# Designing a minibinder against ribosome-binding factor A

The site on ribosome-binding factor A from an Anaerolineales bacterium posed a mixed chemical problem. Acidic and basic side chains lay among nonpolar ones, so a binder had to cover greasy surface without stranding charges away from water. The starting design, a 66-residue minibinder, met this surface with two helices. All structures and binding outcomes here came from computational prediction, and none was measured in an experiment.

Target sequence: MSKIRQQRTADQIMRELSDLVRRNLSDPRLQGITITEVTIDRELEHADIYVHALGDDSRQKEVLRALNHAMGFLRRELAGRIRIKTIPQLHFHWDPTLARAEQVNAILDSLDIPPASDEEE

Starting binder sequence: MTRFERMKQLRRRINELLPQIEKNAAEFLAAVASGKTPNSELRRMLAYVYELLSEFFGTWAEFMSQ

A model of the two together, with the target as the first chain:
Amino acid sequence: MSKIRQQRTADQIMRELSDLVRRNLSDPRLQGITITEVTIDRELEHADIYVHALGDDSRQKEVLRALNHAMGFLRRELAGRIRIKTIPQLHFHWDPTLARAEQVNAILDSLDIPPASDEEE
Amino acid sequence: MTRFERMKQLRRRINELLPQIEKNAAEFLAAVASGKTPNSELRRMLAYVYELLSEFFGTWAEFMSQ
């Protein structure tokens, strides 16, 4: 059942990458990042890894560059942790759902809700 | 349910809420701008936007606590 195998493999990758980023990377650019979703194609050849961290657009670019720089290390560590025939190519993305979620304050401002005293900056 | 399964569930709910918030806020603002919408209807529209925002912030807070 290939759909179950895709889900199981994606879940294993999510767990192991989360541990690697938390415990095995000392890069300060990667401190505090969360892996929020992993999907993998039917052939188990390409995995999409969604990440998020608090910060602005410059933090986003910095994190993605650091993850791509660490690609070889991450794939080698996954190979030692997950029993699959071939480790997929990893494609890192900033989580678009959470990025839009951070913009909800702009929606609140658009509703013209009166600010409490001294809350405007 | 595992931490990862809960995160996926919360992320999915956030993704469902955001377009509803955006749509309903836009409809409210258009109704205000038209000058033709009764105040009782404007109040109901805004209340619904607040209901969606309340659920969103609760969902977001739980997600960030994972």

Each trial made a swap in the best design so far, and only improvements were carried forward.

## 1. E22L

Binder E22, on helix 1, formed a salt bridge with target R100. Against the target, the E22L form was predicted to perform worse than the starting design. The variant could not be placed reliably, so its contacts were unknown. Leucine cannot pair with arginine's charge, which may explain the loss.

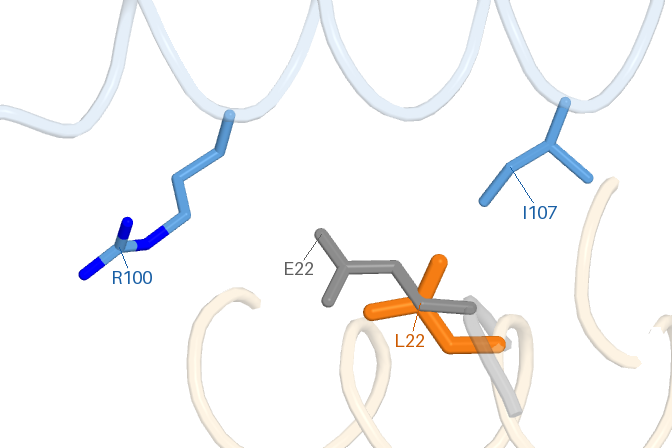
E22L beside target R100 and I107, with the old side chain gray, the new one orange and target residues blue. In every panel, a dashed line is a polar contact in that particular model; the description keeps to bonds found in a majority of the models.

## 2. R11A

On helix 1, binder R11 lay against target T36, E37 and T97 and formed a salt bridge with D95. Carrying R11A, the modelled complex appeared less stable than the starting one. No trustworthy binding arrangement emerged. Alanine removed both reach and charge, and either could have mattered at this acidic patch.

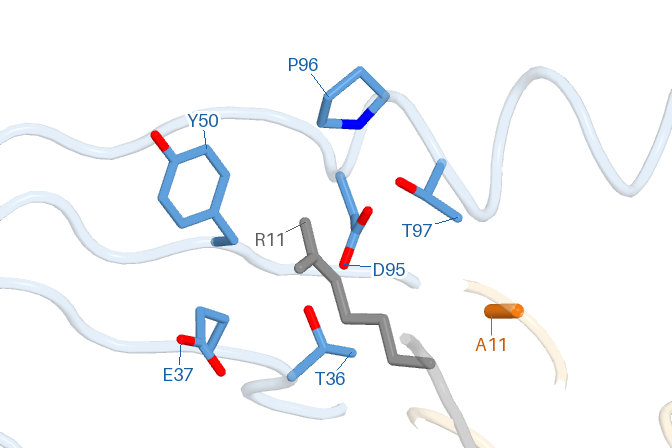
R11A laid onto the earlier design's pose, near target T36, E37, D95 and T97.

## 3. F4M

Binder F4, near the start of helix 1, rested on M14, R15 and S18 of a target helix. Following F4M, predicted binding was essentially unaltered, and F4 stayed. Methionine touched target D11, M14 and R15, suggesting that a long, flexible nonpolar chain could stand in for the ring.

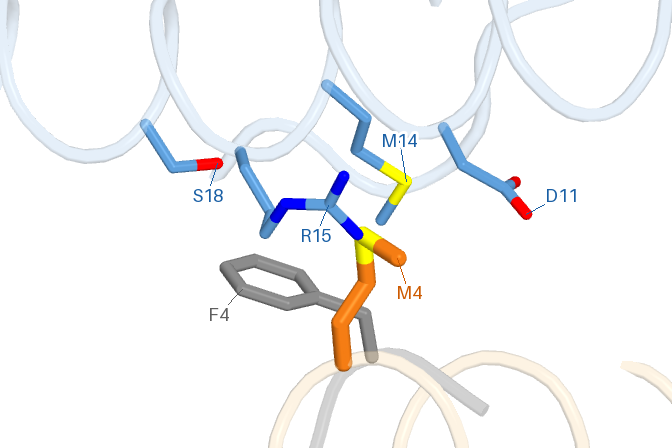
F4M with target D11, M14, R15 and S18.

## 4. L18M

Binder L18, in helix 1, sat against target R100 and A101. The L18M form was predicted to perform on a par with the starting design and was not kept. Methionine contacted target R100 and V104. Elsewhere, binder R11 gained a salt bridge to target E37, while binder L29 and W60 parted from target S110 and E102, respectively. These changes may have cancelled out.

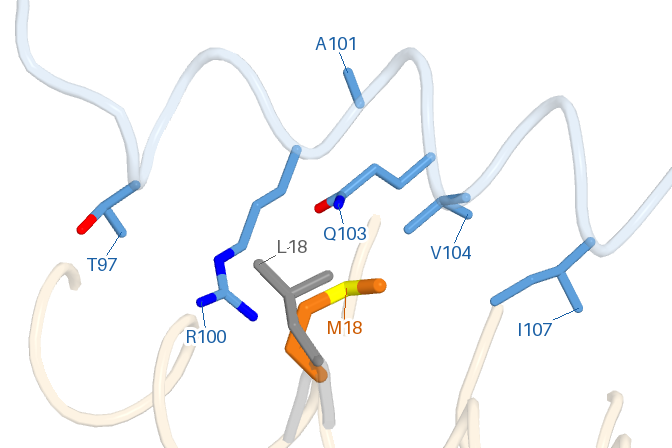
L18M among target R100, A101 and V104.

## 5. L18Y

The same leucine, next to target R100 and A101, was swapped for tyrosine. Carrying L18Y, the modelled complex appeared more stable, and this became the best design so far.

The ring lay along target R100, Q103 and V104. Binder M7, K8 and I14 gained contacts with target T36, M14 and R100, respectively, although binder N15, L29 and Y50 lost some packing. A broad, flat ring probably covered this face of the target helix better than leucine or methionine did.

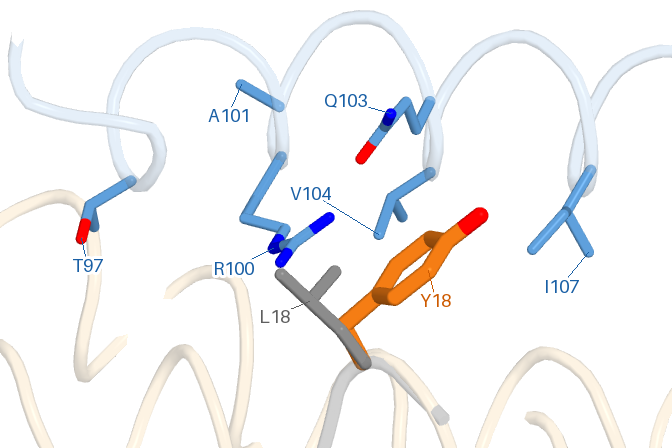
L18Y among target R100, A101, Q103 and V104.

## 6. F4L

Leucine replaced binder F4, whose ring covered target M14, R15 and S18. Following F4L, predicted binding was reduced, so F4 remained. Leucine made no lasting contact with the target. Since methionine had been tolerated, this position seemed to need reach as well as nonpolar character, and the shorter, branched leucine probably fell short.

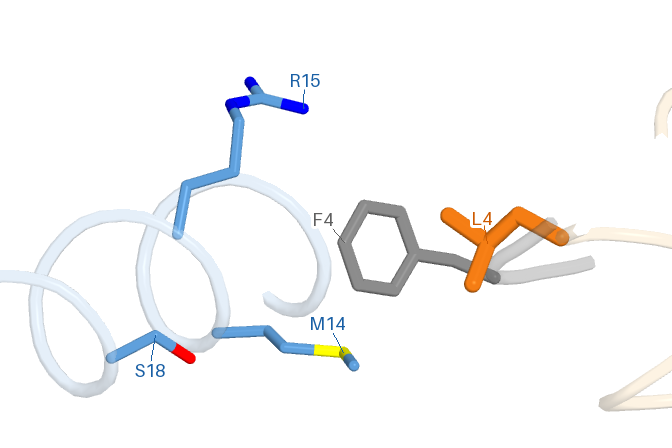
F4L with target M14, R15 and S18.

## 7. K8V

Binder K8, on helix 1, formed a salt bridge with target D11 and leaned on M14 and E37. The K8V form was predicted to perform worse than the best design so far and was dropped. Valine kept only the E37 contact. Binder F4 also lost target R15 and S18, and binder M7 lost target T36, so lysine's charge and length may have steadied this end of the helix.

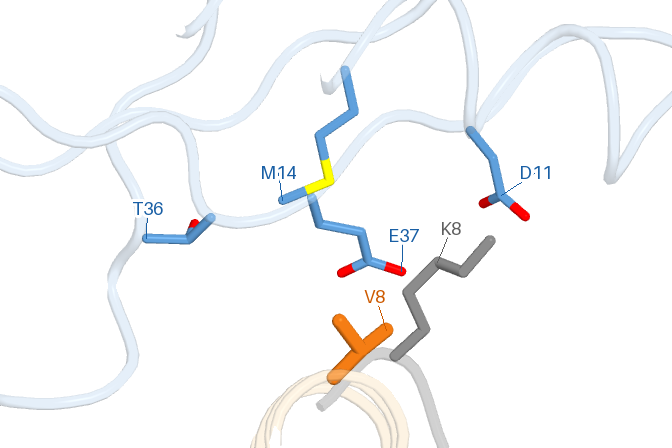
K8V with target D11, M14, T36 and E37.

## 8. N39P

Binder N39, on helix 2, had no consistent partner on the target. Carrying N39P, the modelled complex appeared about as stable as the best design so far, and asparagine stayed. Proline touched E121, the target's last residue. Chain ends are often mobile, which may be why this contact brought no clear gain.

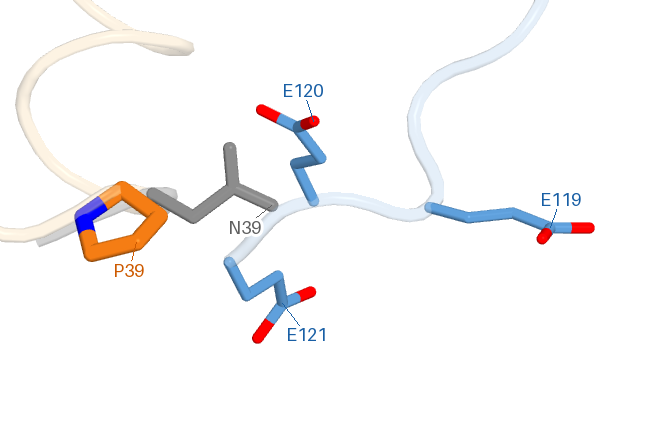
N39P near target E119, E120 and E121.

## 9. Y18F

This swap removed the hydroxyl from binder Y18, which lay along target R100, Q103 and V104. Following Y18F, computed binding was about the same, and tyrosine was retained. Phenylalanine touched the same residues, pointing to the aromatic ring, rather than the hydroxyl, as the likely source of the gain from L18Y.

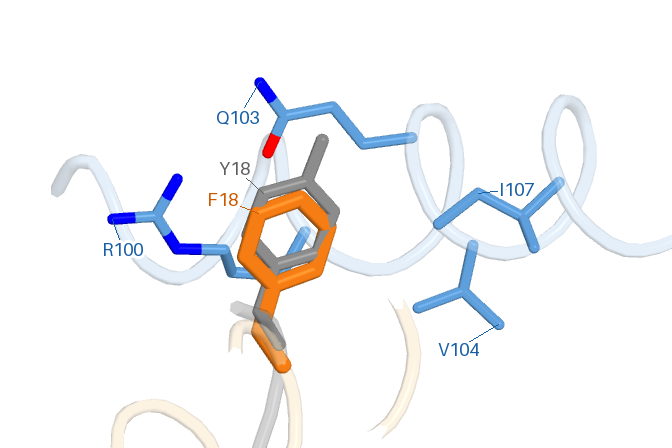
Y18F with target R100, Q103, V104 and I107.

## 10. L46K

Binder L46, on helix 2, only grazed target L111 and E119. Against the target, the L46K form was predicted to perform far better, making L18Y + L46K the best design so far.

Lysine lay against target L108 and hydrogen-bonded to the backbone of L108 and L111. Carbonyl oxygens at the end of a helix often lack partners, and lysine's ammonium group probably capped them while its hydrocarbon stem covered L108.

The binder also shifted on the target. Its F4 gained target D11 but lost S18, and its R11 gained a salt bridge to target E37 and a hydrogen bond to T97. Binder M7 and K8 left target T36 and M14, respectively. Some of the benefit may have come from this rearrangement.

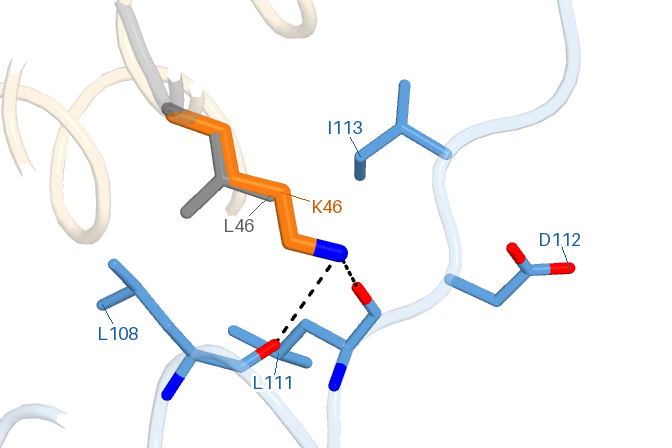
L46K with the old binder laid onto the new pose, beside target L108, L111, D112 and I113.

## 11. Y50R

In the shifted complex, binder Y50 on helix 2 touched target L108 and hydrogen-bonded to the side chain and backbone of D109. Carrying Y50R, the modelled complex appeared about as stable as before, so Y50 stayed. Arginine kept the L108 contact, formed a salt bridge with D109 and hydrogen-bonded to target N105, apparently an even trade of polar interactions.

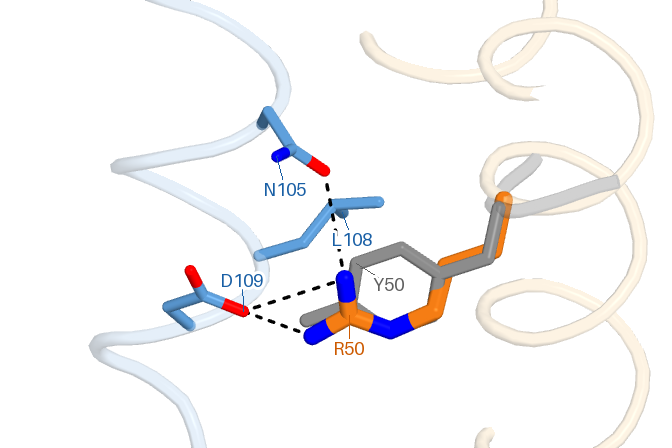
Y50R with target N105, L108 and D109.

## 12. W60I

Binder W60, late in helix 2, nestled against target H52, D95, T97 and L98. Following W60I, predicted binding was greatly reduced, and the swap was discarded. Isoleucine merely brushed L98, and binder R11 lost its hydrogen bond to target T97. The large indole probably filled a space between the target's strand and helix that isoleucine could not span.

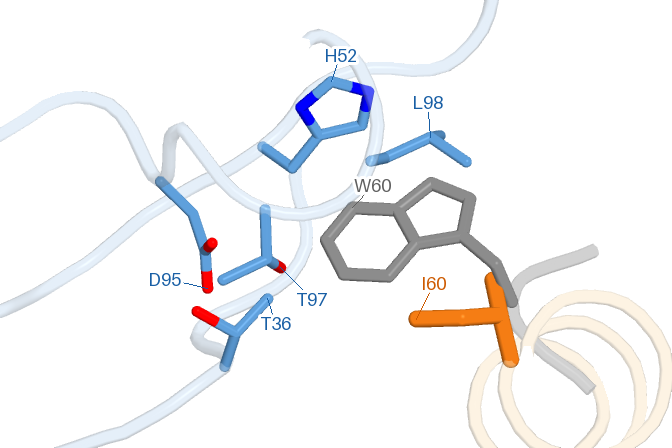
W60I with target H52, D95, T97 and L98.

## 13. L42T

Binder L42, on helix 2, rested against target I113. The L42T form was predicted to perform worse than the best design so far and was set aside. Threonine still touched I113. Helix 1 both gained and lost contacts, with binder I14 reaching target A101 as binder Y18 left it. The contacts did not clearly explain the result, though a smaller, polar side chain may have shielded I113 less well.

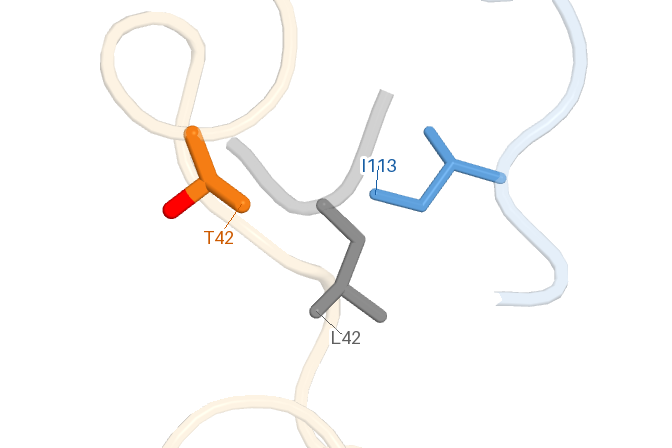
L42T with the old binder laid onto the new pose, beside target I113.

## 14. K46R

Arginine replaced binder K46, which touched target L108 and hydrogen-bonded to the backbone of L108 and L111. Carrying K46R, the modelled complex appeared about as stable as the best design so far, and lysine stayed. Arginine preserved those interactions and also reached target I113. This supported the idea that the position favored a long, positively charged hydrogen-bond donor.

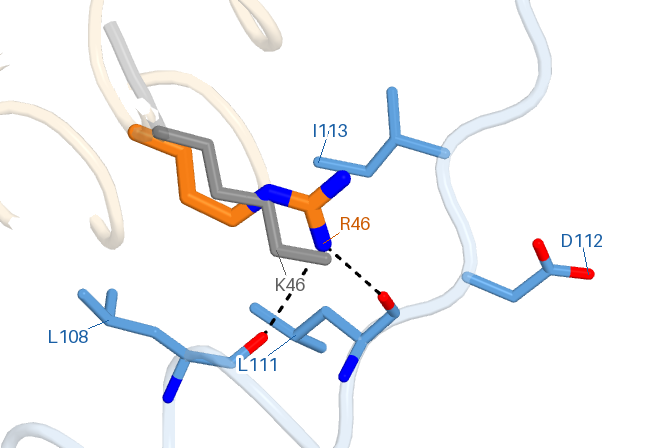
K46R with target L108, L111, D112 and I113.

## 15. R43F

Binder R43, on helix 2, lay across I113 and P115 of a target loop and hydrogen-bonded to the I113 backbone. Following R43F, predicted binding was essentially unaltered, and the swap was not kept. Phenylalanine retained only the packing against I113. Arginine's other interactions may have been worth little, or the ring may have compensated for them.

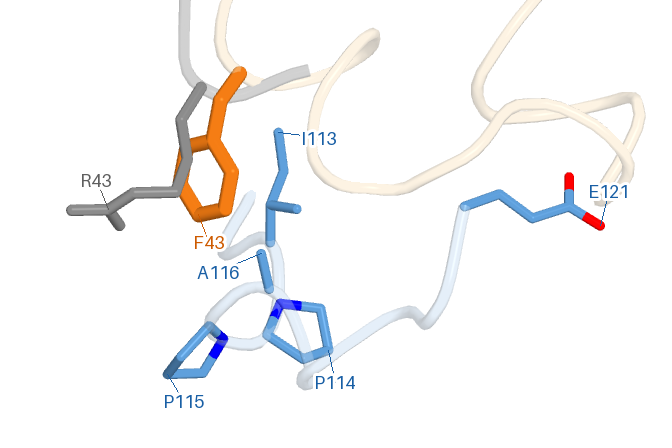
R43F near target I113, P114 and P115.

## 16. F57Y

Binder F57, on helix 2, covered target L98, A101, E102 and N105. The F57Y form was predicted to perform on a par with the best design so far, so F57 remained. Tyrosine touched only L98 and N105. The ring probably still supplied the useful packing, while the hydroxyl found no evident partner.

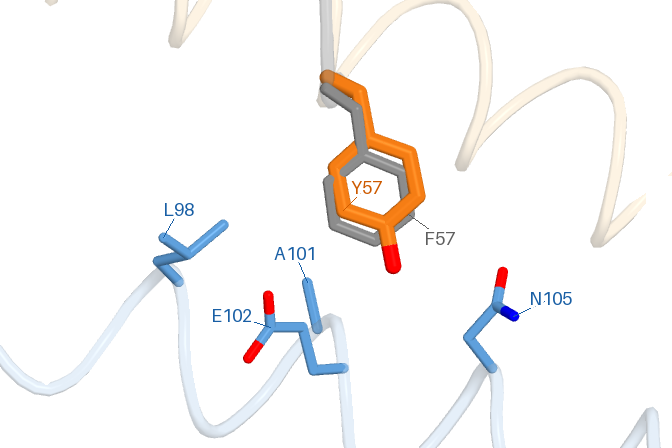
F57Y with target L98, A101, E102 and N105.

## The final design

The overall best design carried L18Y + L46K. It was predicted to bind far better than the starting design, and its interface was modelled with confidence.

Final binder sequence: MTRFERMKQLRRRINELYPQIEKNAAEFLAAVASGKTPNSELRRMKAYVYELLSEFFGTWAEFMSQ

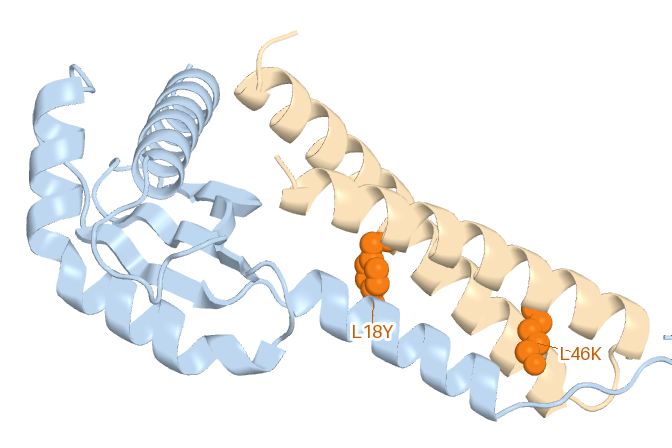
The final complex, with the target pale blue, the binder pale orange and the side chains from L18Y + L46K as orange spheres.

## What this target wants from a binder

On binder helix 2, the predictions favored lysine or arginine at 46, donating hydrogen bonds to the backbone of target L108 and L111. They also favored tryptophan at 60 against target H52 and L98, and leucine at 42 against target I113. Binder positions 39, 43, 50 and 57 each tolerated the one alternative tried.

On helix 1, they favored an aromatic ring at 18 beside target R100, and phenylalanine or methionine at 4 against target M14 and R15. Lysine at 8 suited target D11, and arginine at 11 suited target E37 and D95. Glutamate at 22 was preferred to leucine in the starting design, although its salt bridge was absent from the final interface.

The predictions argued against replacing the charged binder residues at 8, 11 and 22 with nonpolar ones, and against leucine at 4, threonine at 42 and, above all, isoleucine at 60.